# Designing a nanobody against a halobacterial ester cyclase

The target is an ester cyclase from Halobacteria, possibly one domain of it.

Target sequence: MATEFEVTNKEVTQRIWDLIEDNDLDGLDEVLAEDVALRLPGQPEIRGIDGYKEYIRTYREAFPDTEIEVHDMFSDDDVVVTHFTWRATHEGEIEGIEATGNVVESPGMTLNRFENGKAVEDFNYWDNLDFFQQLGVMEPPTD

Starting nanobody: DVQLVESGGGLVQPGGSLRLSCAASESIESIGIMAWYRQGPGEQRELVAVIMTFGGGSYADSVKGRFTISRDNAKNMVYLLMSNLRPEDTAVYYCNRIAPNPWGQGTQVTVSS

Predicted starting complex, target first:
């Protein structure tokens, strides 16, 4: 039987996903710690809620139709792990790559750790090469 | 435009190893994400490995566990360590940034007994 804290943490985790999908960055203030640590595969850790929001803003600008499908969510003690698929259309510049119009579907895993009902860690795992392949960084036919 | 010079290719027996090098004309730290591609005979150029600005590498399934991409930002170099090479790894290998940029001449890798 899950503890009361584990159920609550799963509810907060789902709210984080919903806020990101809705592009409601101000709403994140109620679910993320001010000093939250964001880890992305192959990149330096981003510390703080302002950096977290800037990362989300940058990606939501390039991918304005972002949809996040949560497949599984598991909790134990102060940790929640989410298995998800991120789906969006590449409609703006990201990483120096001009909008391609390609649809990206990227599965991933996120570990959130909680303190006092707010996420203090957001550690992410996905396949960067797969993402870039889907963006179409291969040689285009018309060049 | 960033100019890229690939080197380190050659003829090697199956099971052998090679280390490819890539020199860039501009700071690869400023450029950001770098990658290795390859083009086999009669094939389209394919993405082989990607390395994020400060380290994390990811790989095509066909080379996982055998190839290692690395970078030295201070020396402005990107590398591809290839081990346990197979005949199907025969290709011209190209280094490039992940954003559109002209290709270098590449370096030929031939795996043959």
């Amino acid at each position: 039987m899950a503890t009361e804290f584990e159920v609550t943490n799963k509810e907060v985790t789902q709210r984080i996903w919903d806020l990101i999908e809705d592009n409601d960055l101000d709403g994140l203030d109620e679910v993320l710690a001010e000093d939250v640590a964001l880890r992305l595969p192959g990149q330096p850790e981003i510390r703080g809620i302002d950096g977290y929001k800037e990362y989300i803003r940058t990606y939501r600008e390039a991918f304005p139709d972002t949809e996040i499908e949560v497949h599984d969510m598991f909790s134990d003690d102060d940790v929640v792990v989410t298995h998800f698929t991120w789906r969006a259309t590449h409609e703006g510049e990201i990483e120096g790559i001009e909008a391609t119009g390609n649809v990206v579907e990227s599965p991933g895993m996120t570990l959130n750790r909680f303190e006092n009902g707010k996420a203090v860690e957001d550690f992410n795992y996905w396949d960067n090469l797969d993402f870039f392949q889907q963006l179409g960084v291969m040689e285009p036919p018309t060049d | 435009d960033v100019q890229l010079v690939e080197s380190g290719g050659g003829l090697v027996q199956p099971g052998g190893s090679l280390r490819l090098s890539c020199a860039a004309s501009e700071s690869i730290e400023s450029i950001g994400i770098m990658a290795w591609y390859r083009q086999g005979p009669g094939e389209q150029r394919e993405l082989v490995a990607v390395i994020m600005t400060f380290g994390g590498g990811s790989y095509a399934d066909s080379v996982k566990g055998r190839f290692t991409i690395s970078r030295d930002n201070a020396k402005n170099m990107v590398y591809l360590l290839m081990s346990n090479l197979r005949p199907e790894d025969t290709a011209v290998y190209y280094c490039n940034r992940i954003a559109p940029n002209p290709w270098g001449q590449g370096t030929q890798v031939t795996v043959s007994s």

The site comprises the target's helical residues Asn128, Leu129, Phe132 and Gln133, and loops around positions 41–44, 95–97 and 137–141. Numbering is sequential along each chain, not an antibody scheme. All structures and binding effects here are computed, and none is measured.

Each candidate carries substitutions in the template, the best nanobody so far, and replaces it only by improving on it.

1. What comes of changing Ile98 to Val and Ala99 to Arg in CDR3? The pair is computed to be strongly unfavorable, leaving no reliable binding pose. Ile98 rests against the target's Ile97, Phe132 and Val137, while Ala99 grazes its Gly96 and Ile97. Valine may underfill this hydrophobic patch, or arginine may crowd it.

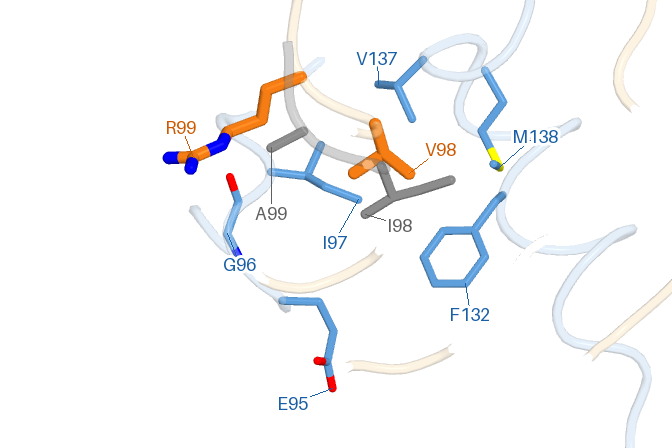
Ile98 to Val and Ala99 to Arg near target Ile97, Phe132 and Val137, with old side chains gray, new ones orange and target residues blue. Only one of the repeated predictions is pictured each time, with dashes for its possible hydrogen bonds; only those that persist from model to model count as bonds in the text.

2. How does the nanobody take Ile33 to Arg in CDR1, with Phe54 to Val and Ser58 to Tyr in CDR2? By the model, it is far less likely to bind and finds no convincing pose. In the template, Ile33 touches target Glu95 and Phe132, Phe54 meets target Pro44, and Ser58 hydrogen-bonds to the target's Leu129 backbone. Any of these size changes could spoil the fit.

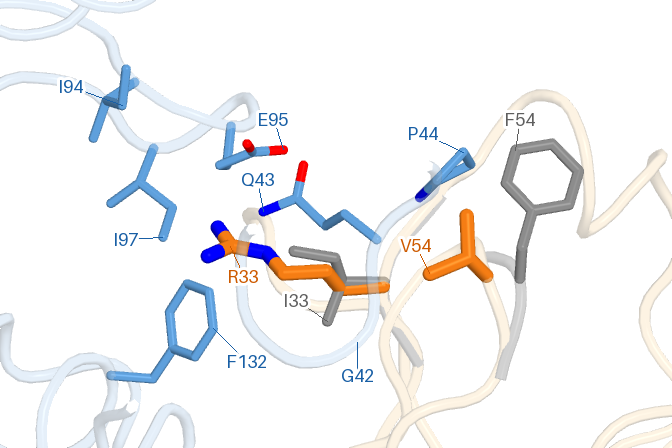
Ile33 to Arg and Phe54 to Val, overlaid on the template's pose, near target Pro44, Glu95 and Phe132.

3. What about Ser58 to Ile with Ala99 to Phe? This is computed to be highly unfavorable, with no dependable pose. Isoleucine lacks serine's hydroxyl for bonding to target Leu129, and phenylalanine may be too bulky beside the target's Gly96 and Ile97.

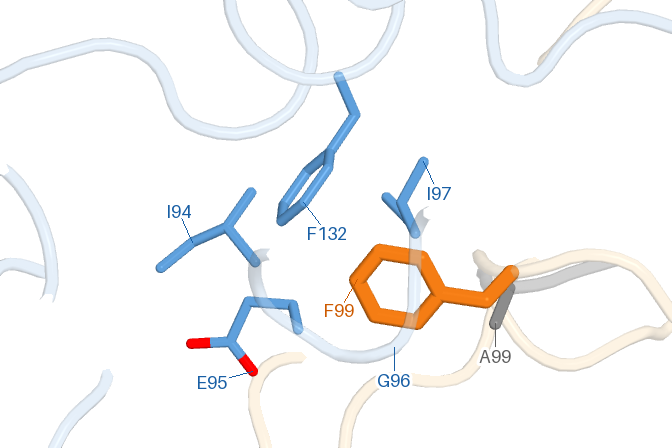
Ala99 to Phe, overlaid on the template's pose, near target Gly96 and Ile97.

4. What does Ile33 to Thr do alone? It is computed to be favorable, and the candidate becomes the template. Threonine keeps contact with target Phe132, while the binder's Met52 takes over at target Glu95. The binder's Tyr37 and Ser58 lose their hydrogen bonds to the target backbone, but Ser58 now bonds to target Asn128, and binder Arg97 to the target's Gly96 backbone. A smaller, more polar side chain seems to suit this boundary between acidic and aromatic residues.

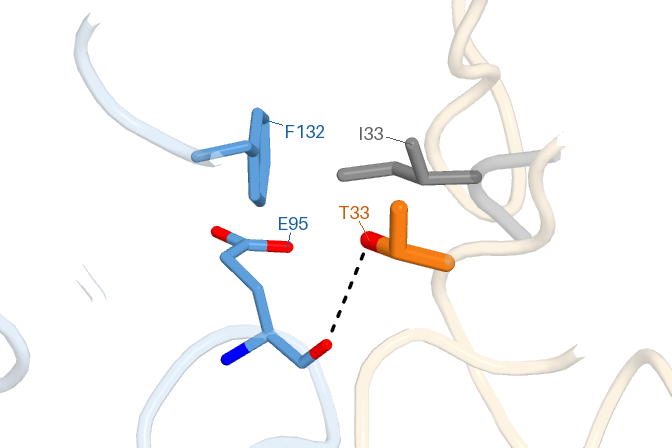
Ile33 to Thr beside target Glu95 and Phe132.

5. Where do Ser58 to Gly and Tyr59 to Ser in CDR2, with Ala99 to Gly, lead? The candidate is less likely to bind, by the model. Gly58 cannot make serine's hydrogen bond to target Asn128, Gly99 has no lasting contact, and position 59 still only brushes target Leu129. The pose shifts, and the binder's Leu47 and Val50 leave Leu129, a loss that new contacts elsewhere apparently do not offset.

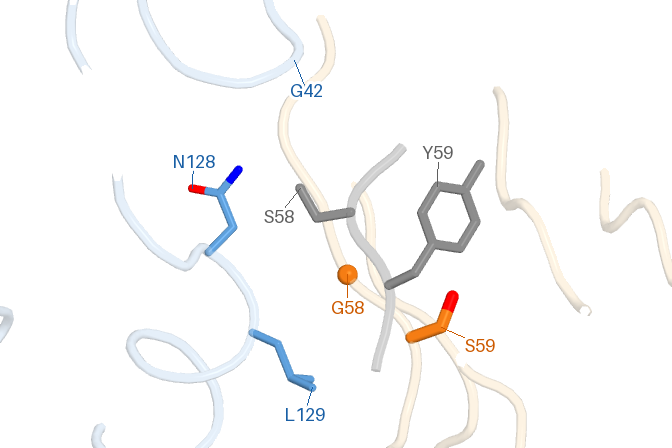
Ser58 to Gly and Tyr59 to Ser near target Asn128 and Leu129.

6. How do Ile31 to Leu in CDR1 and Thr53 to Arg in CDR2 fare? By the model, binding is more likely, and both enter the template. Leu31 stays peripheral, skimming target Glu95 and Gly96. Position 53, previously without stable contact, now hydrogen-bonds to Glu95, as does the binder's Thr33. Arg53 bonds through its backbone, so the gain may reflect loop positioning more than charge pairing.

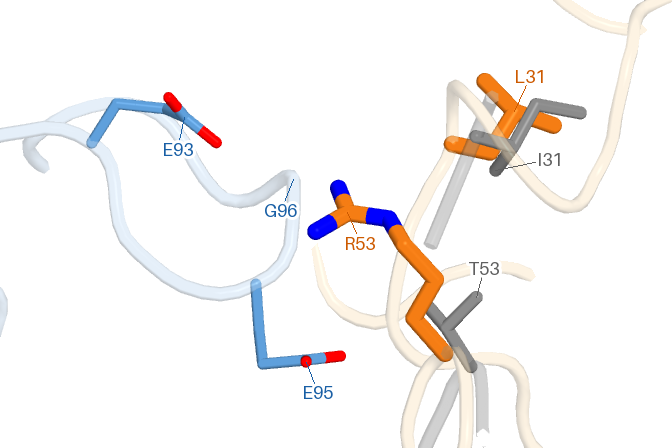
Thr53 to Arg and Ile31 to Leu near target Glu93, Glu95 and Gly96.

7. What follows from Gly32 to Ile in CDR1 and Gly56 to Lys in CDR2? The combination is computed to be very unfavorable, and no credible pose emerges. Gly32 lies lightly against target Glu95 and Gly96, and Gly56 bonds backbone to backbone with target Gly42. Isoleucine offers Glu95 no polar partner, and lysine may disturb the CDR2 loop, but their effects cannot be separated.

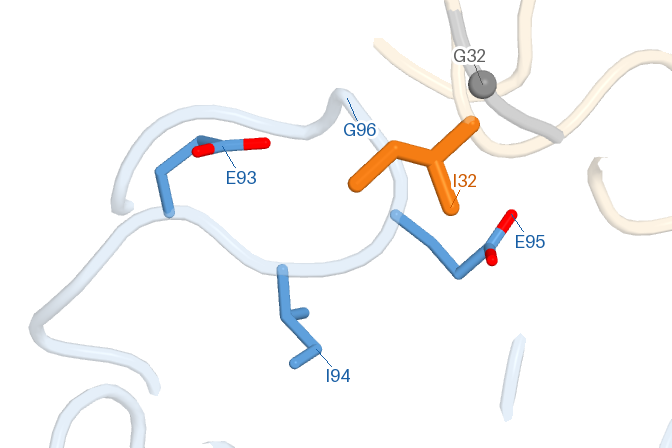
Gly32 to Ile, overlaid on the template's pose, near target Glu95 and Gly96.

8. And Gly32 to His, Gly56 to Thr and Ile98 to Met? Together they are computed to be favorable, and all are carried forward. His32 lies against target Glu95 and Gly96, hydrogen-bonding to Glu95's side chain and backbone, while the binder's Thr33 switches its bonding to that backbone. Thr56 preserves the link to target Gly42. Flexible Met98 keeps target Ile97 and Phe132, trading Leu135 for Val137. Histidine's polar ring is a plausible contributor, though it is not tested alone.

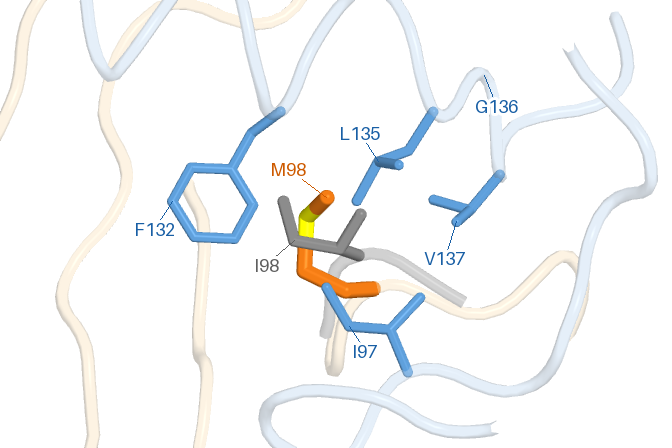
Ile98 to Met among target Ile97, Phe132, Leu135 and Val137.

9. What is the effect of Val50 to Met in CDR2 and Ala99 to Pro? The model makes this candidate less likely to bind. Met50 extends beyond target Phe132 to Asn128 and Leu129, and Pro99 meets target Ile97 and Pro141. However, the binder's His32 and Thr33 lose their hydrogen bonds to target Glu95, which may matter more than the added packing.

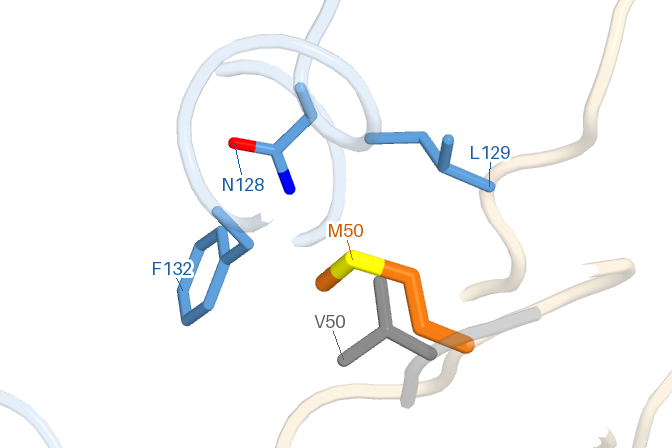
Val50 to Met beside target Asn128, Leu129 and Phe132.

10. What happens with Leu31 to Ile, Ser58 to Asn and Tyr59 to His? The set is computed to be strongly unfavorable. Asn58 retains the hydrogen bond to target Asn128 but stops packing against Leu129, which His59 only brushes. Ile31 slips away from target Gly96. The binder's His32 and Thr56 also lose their bonds to target Glu95 and Gly42, suggesting a wider disturbance.

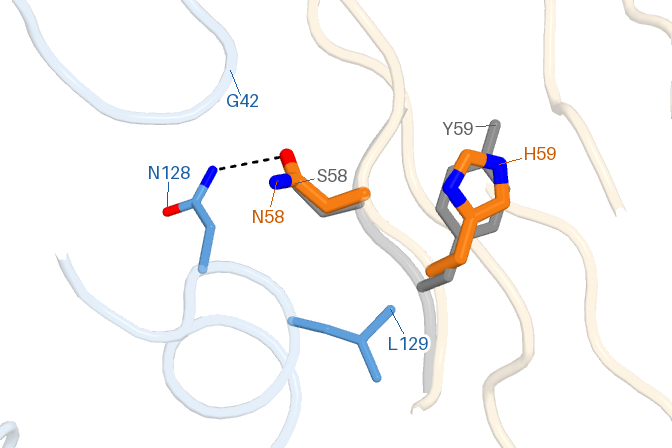
Ser58 to Asn and Tyr59 to His near target Gly42, Asn128 and Leu129.

11. What of Thr33 to Val, with Gly55 to Leu and Thr56 to Trp in CDR2? Binding is much less likely, by the model, which settles on no trustworthy pose. Valine lacks the hydroxyl that Thr33 offers the target's Glu95 backbone. Leucine and tryptophan add bulk where the binder's loop runs close to target Gly42, Gln43 and Pro44. Either change could be responsible.

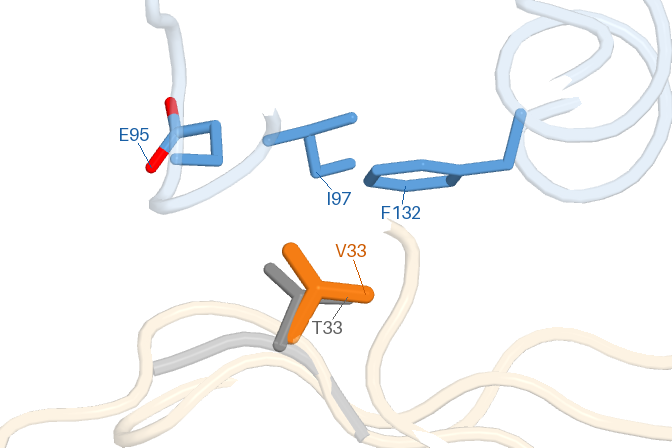
Thr33 to Val, overlaid on the template's pose, near target Glu95, Ile97 and Phe132.

12. How does Tyr59 to His play out alongside Pro100 to Ala in CDR3? The pair is computed to be highly unfavorable. His59 grazes target Leu129 just as tyrosine does, and Ala100 gives up proline's faint contact with target Val137 and Glu139. Binder Thr33 leaves target Ile97, and Thr56 loses its bond to target Gly42. The substituted residues' own contacts hardly explain so large a drop.

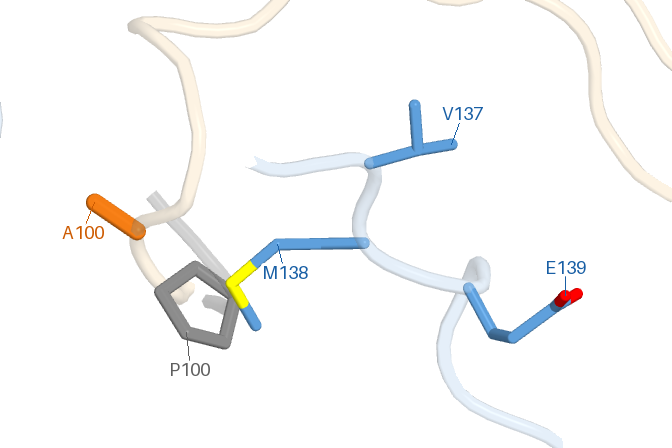
Pro100 to Ala near target Val137, Met138 and Glu139.

13. What does Ser58 to Gly do by itself? By the model, the nanobody is far less likely to bind. It loses serine's hydrogen bond to target Asn128 and its snug contact with Asn128 and Leu129. Binder His32 also stops bonding to target Glu95, so this small polar side chain may help position the whole interface.

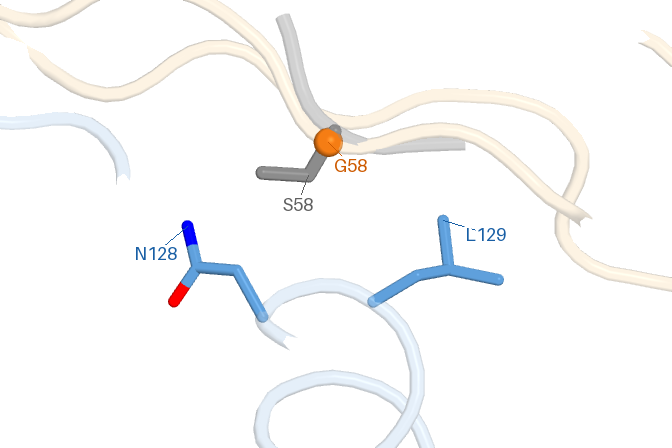
Ser58 to Gly beside target Asn128 and Leu129.

14. What results from Met52 to Glu in CDR2, with Met98 to Ile and Pro100 to Tyr? The candidate is computed to be very unfavorable and has no reliable pose. Met52 sits against target Gln43, Glu95 and Phe132, where glutamate could meet a like charge. Tyrosine adds bulk near target Val137. Ile98 served in earlier templates, making it a weaker suspect.

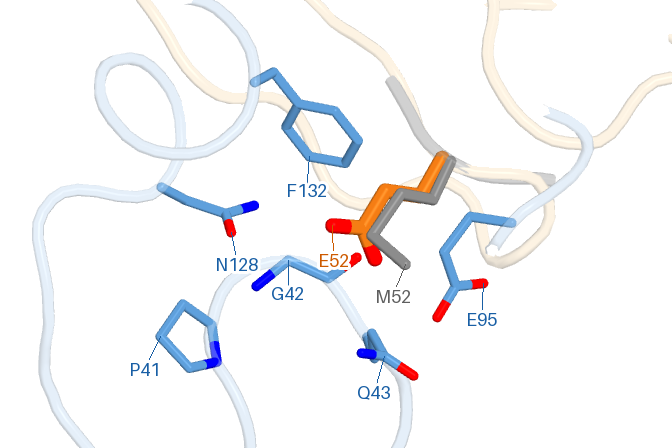
Met52 to Glu, overlaid on the template's pose, near target Gln43, Glu95 and Phe132.

15. What about Met98 to Lys alone? The model finds binding far less likely, with no convincing pose. Methionine nestles among the target's Ile97, Phe132 and Val137. Lysine is similarly long and flexible, but probably pays heavily for burying a charge in that hydrophobic patch.

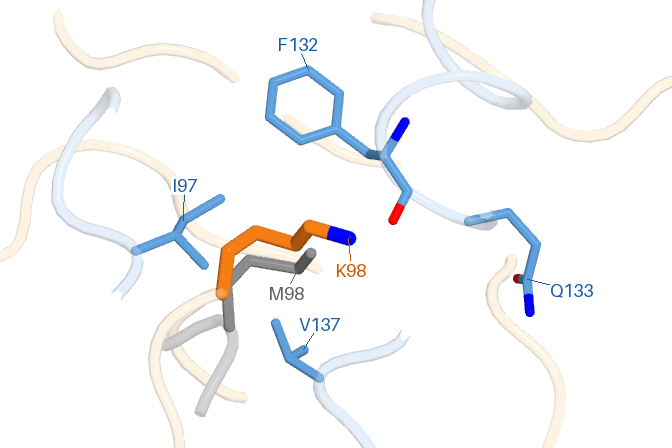
Met98 to Lys, overlaid on the template's pose, near target Ile97, Phe132 and Val137.

The best design is candidate 8, which differs from the start at Leu31, His32, Thr33, Arg53, Thr56 and Met98. By the model, it is far more likely to bind than the starting nanobody, and its interface is predicted with confidence.

Final nanobody: DVQLVESGGGLVQPGGSLRLSCAASESIESLHTMAWYRQGPGEQRELVAVIMRFGTGSYADSVKGRFTISRDNAKNMVYLLMSNLRPEDTAVYYCNRMAPNPWGQGTQVTVSS

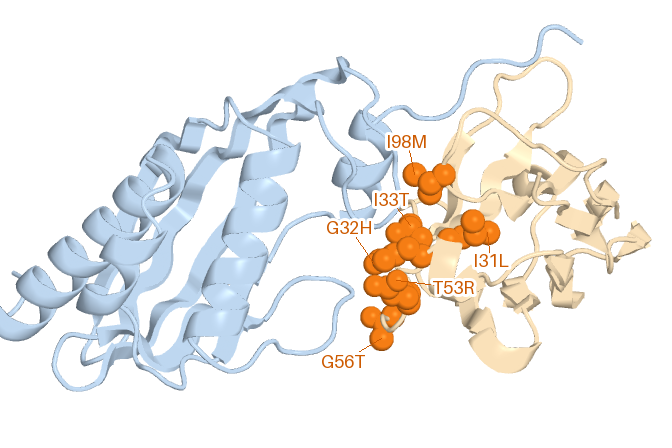
The final complex, with the target pale blue, the binder pale orange and side chains that differ from the start as orange spheres.

The predictions favor a hydrophobic center with polar anchors around it. The binder's Leu47, Val50, Met52 and Met98 cover target Phe132, with Met98 also reaching target Ile97 and Val137. Framework residues Tyr37 and Ala60 add packing against target Met138 and Leu129, respectively. At the edges, the model favors hydrogen-bonding side chains at binder positions 32 and 33 for target Glu95, serine at 58 for target Asn128, and a backbone at 56 that can pair with target Gly42.

The clearest things to avoid are lysine at binder position 98 and glycine at 58, each computed to be strongly unfavorable alone. Less certainly, since they appear only in combinations, the predictions disfavor an acid at 52, bulk at 55, 56 or 99, replacing Tyr59 or Pro100, and extra packing that costs the hydrogen bonds to target Glu95.